Changing a small helical binder for a restriction and modification protein

The target is a putative restriction and modification system specificity protein from Lactobacillales, or possibly one domain of it.

Target sequence: MFQISNTKSFNKDRLTRVNEEKYPYVTRTSINNGVWGYTGFVNSENINSAKTFSLGLLQMDFFYQKEAWYAGQFVRKIIPKFEINDILALYFSGILNKQKSLLLSVLVREVDDTFNNIEINLPVYNTGNIAFDYMEAYIKELEAERIKALETYLQATGLNSYVLSDEERQLVESFRKNGGGD

The starting design is a 68-residue minibinder with three helices: MREPFLKLFARFVAEKPKMSRSEAYDKISEIMYEIQKMKESGEISDEEFKRLVKLFARAFIAYLKSLQ

The two are predicted to dock like this:
């Protein structure tokens, strides 16, 4: 299902602030989707393809990288052998991050072999084909449950009003003006 | 550094984000964790905490519904 590969990493001193800073620079951090910051184009040799996962070798966190990205040291690239989309990426993020404790239990030099030997259970149709449509429906159902839980929370706390206070409106407006975009 | 997370989420809401669903779920979790830590440290008042939680919960619900 997935291929694990080394990244062609480089240090932060090669990042550029010239041109648009649109490429994620992914490190071993466990926050912000593994993204330390953003950089402009550096080169074609070190770039990692969009629609892959990063694996930081500190906490063994898997993050889906929707866009092409650059890597710091000790970051692996996890390449799907199938066409992945944004919804399937959530499903497989759950499966991959369940392997965190196993990967933390081995030496760093053993991580690639350990990953390659992991067996995962996937839903299949009676034809033996992987049931990607079922996985997508499952994720969509979990999203619907999340929305319901948040709405219930807001109702239970008395915070279900749709009218923004003046302070809330000003906060959103200040970020919209600075964030730009249509 | 916690203020950059709040600014980042507000841009997420205002910019109709181009981030993946995975990024959005992670970012909301990170923001809620940081808001909780700021309350625990006393950096924000209970009233500021309640206001921020309400704002981000509403924004995230709207975001999720826009994907459906």
């Amino acid at each position: 299902m997935f291929q694990i590969s080394n990244t062609k990493s480089f240090n932060k001193d090669r990042l550029t602030r010239v041109n648009e800073e649109k490429y994620p620079y992914v490190t071993r951090t466990s926050i912000n989707n593994g993204v330390w910051g953003y950089t402009g184009f550096v080169n074609s040799e070190n770039i990692n393809s969009a629609k892959t996962f990063s694996l930081g070798l500190l906490q063994m966190d898997f993050f889906y990288q929707k866009e092409a990205w650059y890597a710091g040291q000790f970051v692996r690239k996890i390449i799907p052998k199938f066409e992945i989309n944004d919804i399937l990426a959530l499903y497989f993020s759950g499966i991959l991050n369940k392997q965190k404790s196993l990967l933390l239990s081995v030496l760093v030099r053993e991580v690639d072999d350990t990953f390659n030997n992991i067996e995962i259970n996937l839903p299949v149709y009676n034809t033996g084909n992987i049931a990607f449509d079922y996985m997508e429906a499952y994720i969509k159902e979990l999203e619907a449950e999340r929305i319901k839980a948040l709405e219930t929370y807001l109702q239970a706390t008395g915070l279900n009003s749709y009218v923004l206070s003046d302070e809330e409106r000003q906060l959103v407006e200040s970020f919209r003006k600075n964030g730009g975009g249509d | 550094m916690r203020e950059p997370f709040l600014k980042l989420f507000a841009r997420f809401v205002a910019e109709k984000p181009k981030m993946s669903r995975s990024e959005a779920y992670d970012k909301i979790s990170e923001i809620m964790y940081e808001i909780q830590k700021m309350k625990e440290s006393g950096e924000i008042s209970d009233e500021e905490f309640k206001r921020l939680v309400k704002l981000f919960a509403r924004a995230f619900i709207a975001y999720l519904k826009s994907l459906q």

The site on the target is mostly helical. It takes in Asp86, Ile87 and Leu90, a mixed charged and oily stretch from Glu143 to Leu154, and another from Glu168 to Phe175, with loop residues such as Asn33 and Tyr162 nearby. Every structure and effect on binding here is computed, not measured. Each candidate is built on the best design so far, called the baseline.

With tryptophan in place of the binder's Ala14, asparagine in place of Arg51 and isoleucine in place of Leu64, is the predicted complex more or less stable? About equally stable. Tryptophan rests against the target's Arg176 as alanine does, and isoleucine covers the same Glu143 and Ile147 as leucine. Asparagine gives up only a glancing contact with Glu167 and Glu168. The starting design remains the baseline.

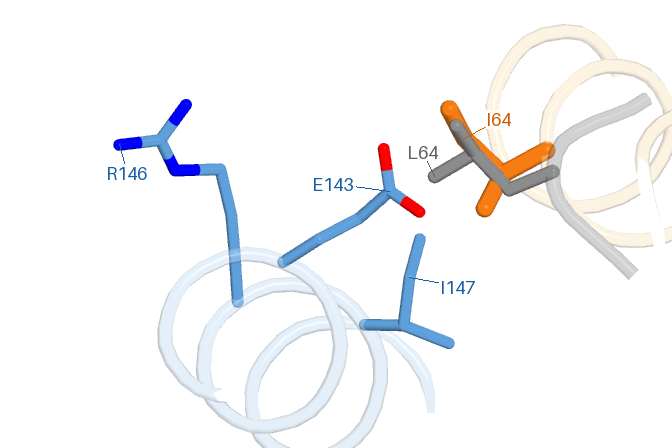
Isoleucine in place of binder Leu64 near Glu143, Arg146 and Ile147, with the old side chain gray, the new one orange and target residues blue. Here and below, any dashes link polar atoms that lie close in one sampled model; some don't hold up in repeat predictions, and the text doesn't count them.

What do aspartate in place of Pro17 and arginine in place of Lys50 do to predicted affinity? They raise it greatly, and both enter the baseline. Position 17 has no lasting contact with the target either way, and Arg50 just grazes the target's Tyr153. Elsewhere, the binder's Phe60 settles against Arg146 while its Arg58 loses a backbone hydrogen bond. These contacts hardly explain so large a gain, and neither substitution can claim it alone.

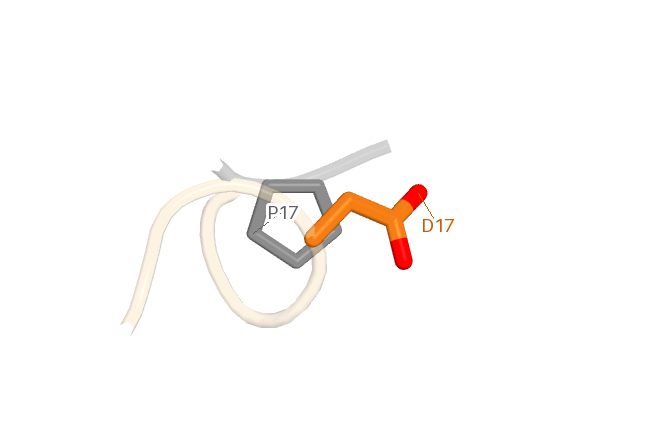
Aspartate in place of binder Pro17, with no target residue near enough to draw.

Do phenylalanine in place of Val13, asparagine in place of Arg21 and isoleucine in place of Lys65 improve the modelled fit? No, predicted binding worsens sharply, and the binder has no reliable placement. In the baseline, Arg21 forms salt bridges with the target's Asp86 and Glu143, and Lys65 forms one with Glu151. Removing both positive charges is a plausible cause, though the bulky phenylalanine may contribute. The baseline stands.

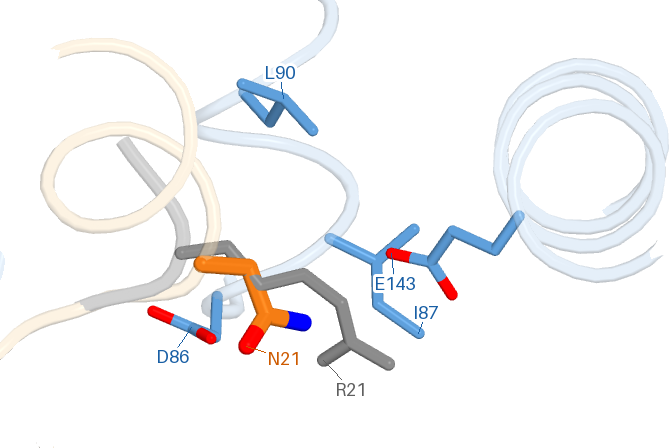
Asparagine in place of binder Arg21, overlaid on the baseline pose near the target's Asp86, Ile87, Leu90 and Glu143.

Would tyrosine in place of Glu23 and arginine in place of Lys54 make the modelled complex more or less stable? Less stable, so both are dropped. Tyrosine touches the target's Asn32 as well as Asn33. Arginine leaves lysine's partners, Tyr153, Thr157 and Leu159, for Leu154 and Tyr162. That rearrangement may be costly, but the two effects cannot be separated.

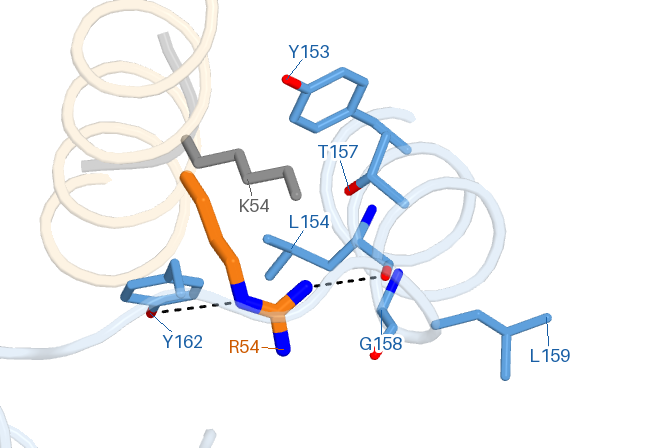
Arginine in place of binder Lys54 among the target's Tyr153, Leu154, Thr157, Leu159 and Tyr162.

How does leucine in place of Arg11 affect predicted affinity? It lowers it, and arginine stays. Neither side chain holds a contact with the target, so the interface offers no direct explanation.

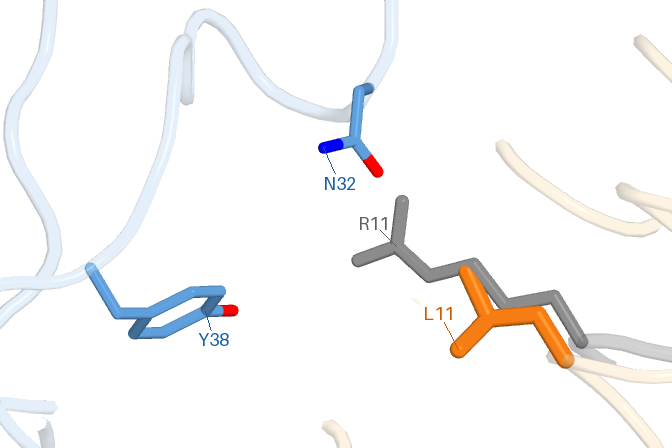
Leucine in place of binder Arg11, with the target's Asn32 and Tyr38.

Does tyrosine in place of Leu55 give a better modelled fit? No, predicted binding is far worse, with no dependable pose. Leucine lies against the target's Glu168, and a longer, rigid ring may not fit beside that helix. Leucine is kept.

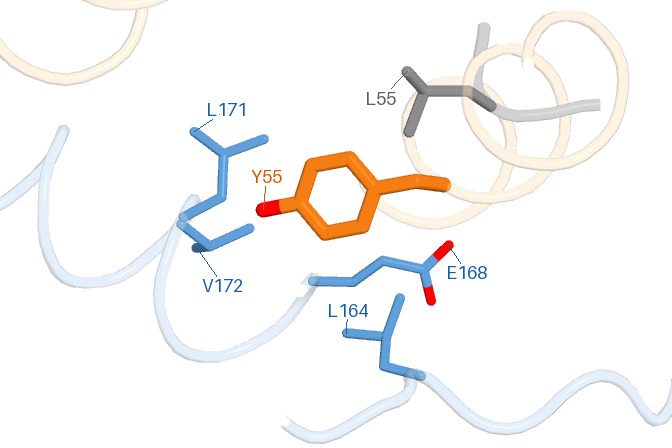
Tyrosine in place of binder Leu55 near the target's Leu164, Glu168, Leu171 and Val172.

If threonine goes in place of Lys7, is the predicted complex more or less stable? Much less stable, and its arrangement becomes uncertain. The baseline's lysine leans on the target's Phe175. Threonine is shorter, uncharged and less comfortable in a helix, any of which could matter. Lysine stays.

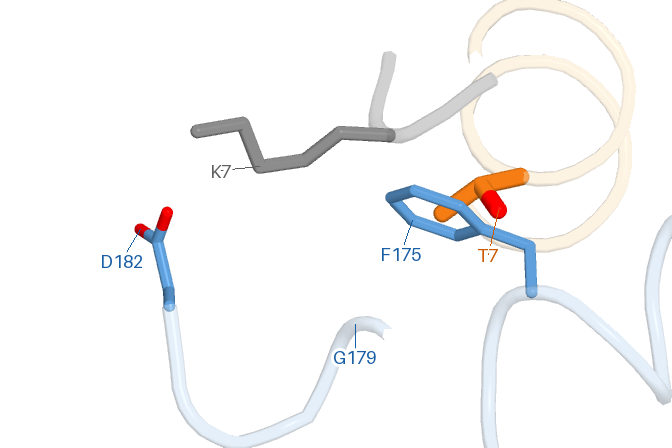
Threonine in place of binder Lys7, overlaid on the baseline pose near the target's Phe175, Gly179 and Asp182.

What happens to predicted affinity with methionine in place of Arg11 and asparagine in place of Arg21? It falls steeply, leaving no trustworthy pose, and both are discarded. Besides its salt bridges, Arg21 lies along the target's Ile87 and Leu90, and short, neutral asparagine is unlikely to do either job. Still, replacing Arg11 alone is also unfavorable, so the blame may be shared.

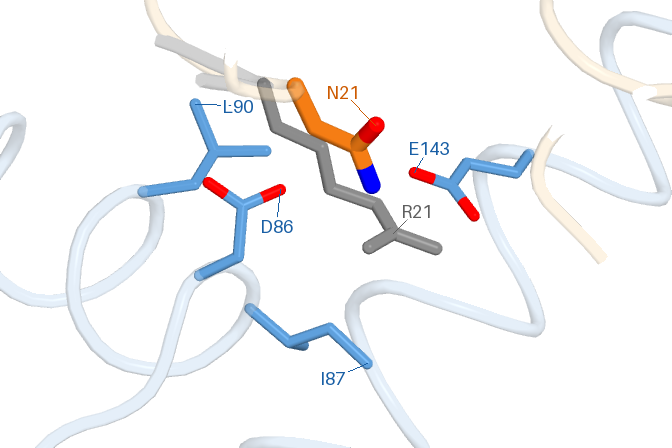
Asparagine in place of binder Arg21, superimposed on the baseline pose beside the target's Asp86, Ile87, Leu90 and Glu143.

Do tryptophan in place of Ala57 and asparagine in place of Ile61 improve modelled complementarity? No, predicted binding deteriorates badly, and no clear pose emerges. Ala57 sits against the target's Tyr153 and Leu154, and Ile61 against Leu150 and Glu151. Tryptophan may crowd this largely oily surface, while asparagine brings a polar group to it. Neither is kept.

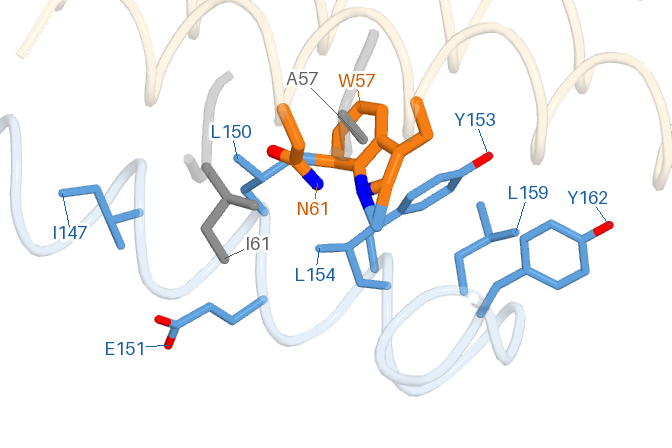
Tryptophan in place of binder Ala57 and asparagine in place of Ile61, near the target's Leu150, Glu151, Tyr153 and Leu154.

With lysine in place of Arg21, glutamine in place of Phe60 and tyrosine in place of Leu64, is the modelled complex more or less stable? Far less stable, with the binder's position unresolved. Lysine retains the charge but lacks arginine's broad hydrogen-bonding tip. Phe60 and Leu64 together cover the target's Glu143, Arg146, Ile147 and Leu150, so that packing may suffer too. All three are set aside.

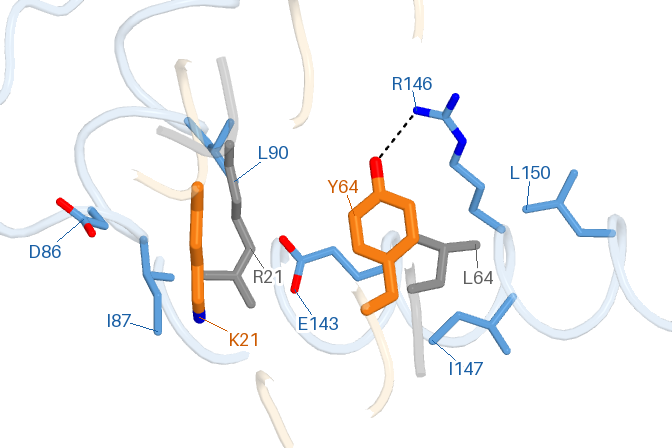
Lysine in place of binder Arg21 and tyrosine in place of Leu64, with the target's Asp86, Leu90, Glu143, Arg146 and Ile147.

What does alanine in place of Val13 do to predicted affinity? It raises it, and alanine joins the baseline. Valine makes no persistent contact, whereas alanine meets the target's Ser174, and the binder's Lys16 now reaches Lys177. A smaller side chain that favors helices may let the first helix settle better.

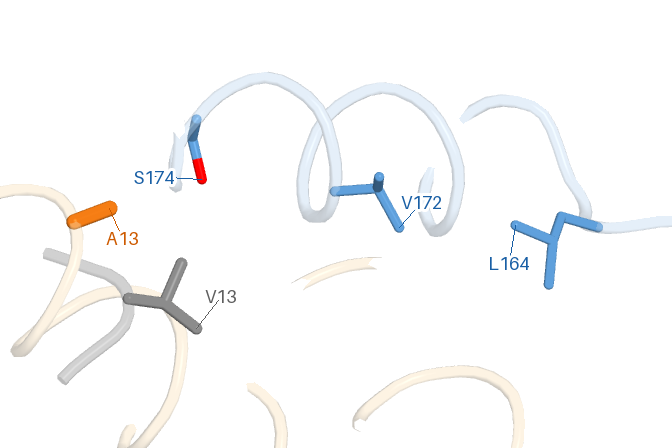
Alanine in place of binder Val13 near the target's Leu164, Val172 and Ser174.

Do arginine in place of Lys18 and alanine in place of Lys54 improve the modelled interface? Yes, predicted binding improves, and both are carried forward. Arg18 only brushes the target's Lys66 and Glu67. Alanine keeps contact with Leu159 but gives up lysine's other packing and its hydrogen bonds to the backbone of Leu159 and Tyr162. The binder's Arg58 now bonds to that Tyr162 backbone, perhaps using the freed space, though Arg18 could also be helping.

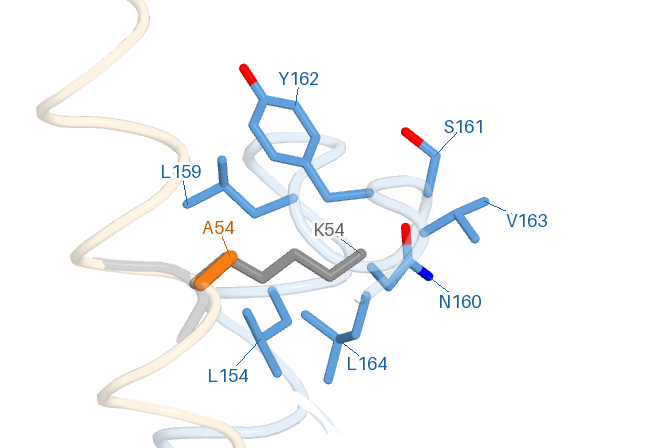
Alanine in place of binder Lys54 beside the target's Leu154 and residues Leu159 to Leu164.

Would valine in place of Ile61 leave the predicted complex more or less stable? Less stable, so isoleucine stays. Valine still touches the target's Leu150 but no longer Glu151. One carbon shorter, it probably fills the space against this helix less well.

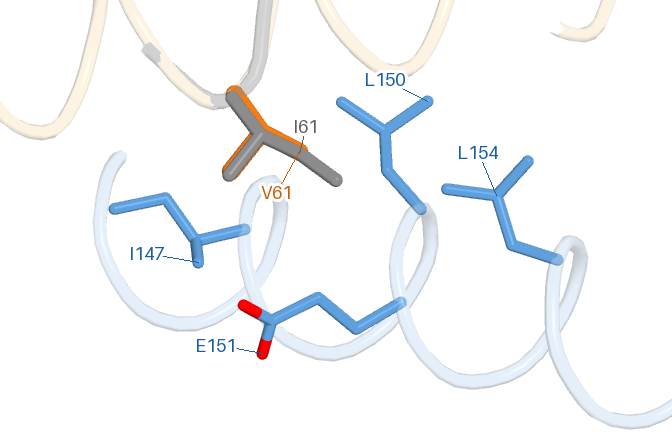
Valine in place of binder Ile61 facing the target's Ile147, Leu150, Glu151 and Leu154.

What do lysine in place of Ala10 and glutamine in place of Glu23 do to predicted affinity? Nothing meaningful, and the baseline is unchanged. Lysine merely skims the target's Leu171. Glutamine meets Asn33 just as glutamate does, suggesting that this contact needs no charge.

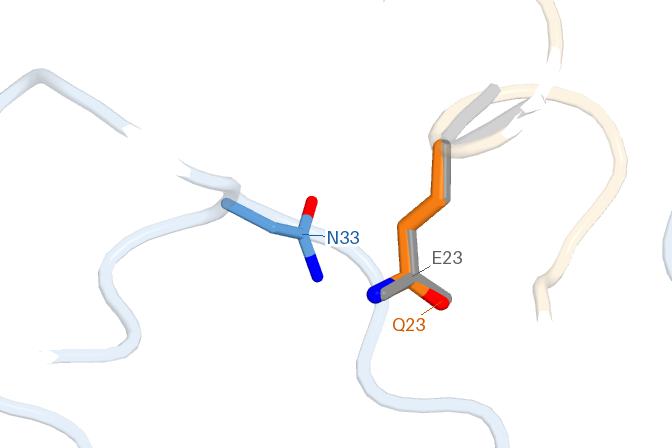
Glutamine in place of binder Glu23 next to the target's Asn33.

Do glutamine in place of Glu23 and isoleucine in place of Ala59 improve the modelled fit? No, predicted binding holds steady, and neither is adopted. Glutamine again sits by the target's Asn33. Isoleucine touches the same Val172 and Phe175 as alanine, so there seems to be room for it, with no evident benefit.

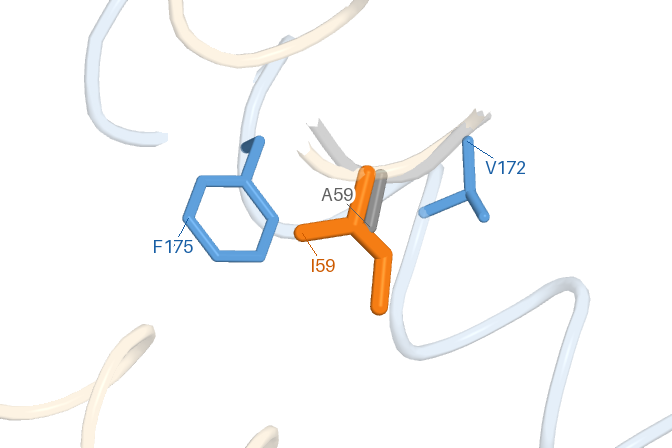
Isoleucine in place of binder Ala59 against the target's Val172 and Phe175.

With glutamine in place of Glu23 and valine in place of Ile61, is the computed complex more or less stable? Less stable, and the baseline holds. Valine is the likely cause, since it is unfavorable alone. Here it touches both Leu150 and Glu151 on the target, which points to looser packing more than to any one missing contact.

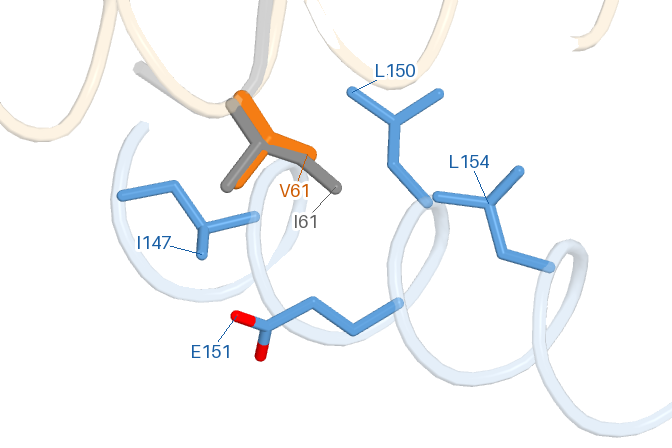
Valine in place of binder Ile61, with the target's Ile147, Leu150, Glu151 and Leu154.

What do leucine in place of Ala57, isoleucine in place of Ala59 and glutamate in place of Phe60 do to predicted affinity? They raise it, and all three enter the baseline. Leucine reaches the target's Tyr153 as well as Leu154, and isoleucine adds Leu171 to Val172 and Phe175. Glutamate turns phenylalanine's packing against Arg146 into a salt bridge while still touching Leu150. Each looks well matched to its surroundings, but their shares of the gain are unknown.

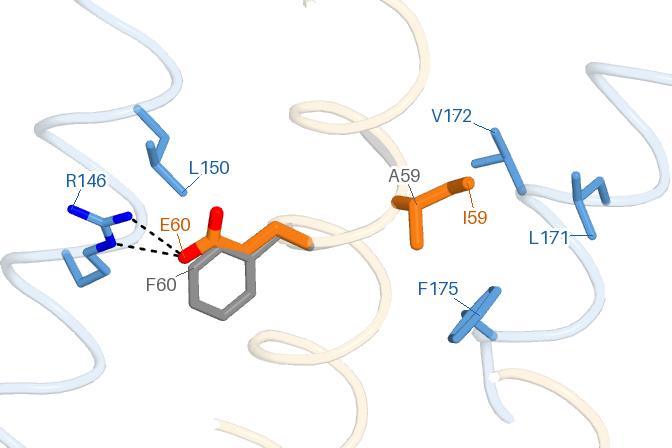
Isoleucine in place of binder Ala59 and glutamate in place of Phe60, with the target's Arg146, Leu150, Leu171, Val172 and Phe175.

Do phenylalanine in place of Arg2, lysine in place of Ile59 and aspartate in place of Glu60 improve modelled complementarity? No, predicted binding is much worse, and the baseline stays. Phenylalanine cannot keep arginine's salt bridge to the target's Glu168. Lysine loses Leu171 and brings a charge to the oily Val172 and Phe175. Aspartate preserves both of glutamate's contacts, so the other two substitutions are likelier culprits.

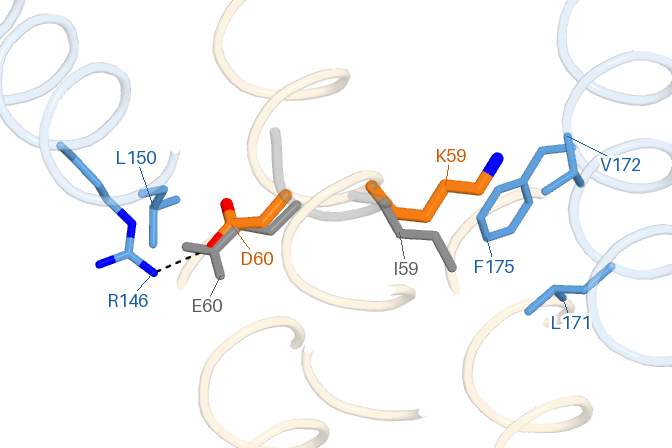
Lysine in place of binder Ile59 and aspartate in place of Glu60, with the target's Arg146, Leu150, Leu171, Val172 and Phe175.

The best design overall carries Ala13, Asp17, Arg18, Arg50, Ala54, Leu57, Ile59 and Glu60. Its interface is confidently modelled, and it is predicted to bind far better than the starting design.

Final sequence: MREPFLKLFARFAAEKDRMSRSEAYDKISEIMYEIQKMKESGEISDEEFRRLVALFLRIEIAYLKSLQ

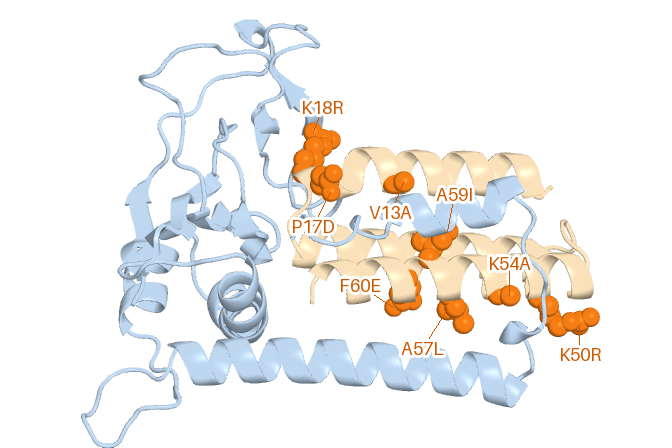
The final complex, with the target pale blue, the binder pale orange and side chains that differ from the start as orange spheres.

The predictions favor a binder whose third helix lays medium-sized hydrophobic side chains on the target: Leu57 on Tyr153 and Leu154, Ile61 on Leu150, Leu64 on Ile147, and Ile59 on Leu171, Val172 and Phe175. Around these they favor complementary charges, with the binder's Arg21 facing Asp86 and Glu143, Lys65 facing Glu151, Arg2 facing Glu168 and Glu60 facing Arg146, although none of these pairs is tested alone. Alanine suits binder position 13 and, less certainly, position 54, where Arg58 can then bond to the target's Tyr162 backbone.

Single substitutions argue against tyrosine at binder position 55, valine at 61, threonine at 7 and leucine at 11. Combined ones caution against replacing Arg21, putting tryptophan at 57, or placing asparagine at 61 or lysine at 59, where the target offers oily surfaces.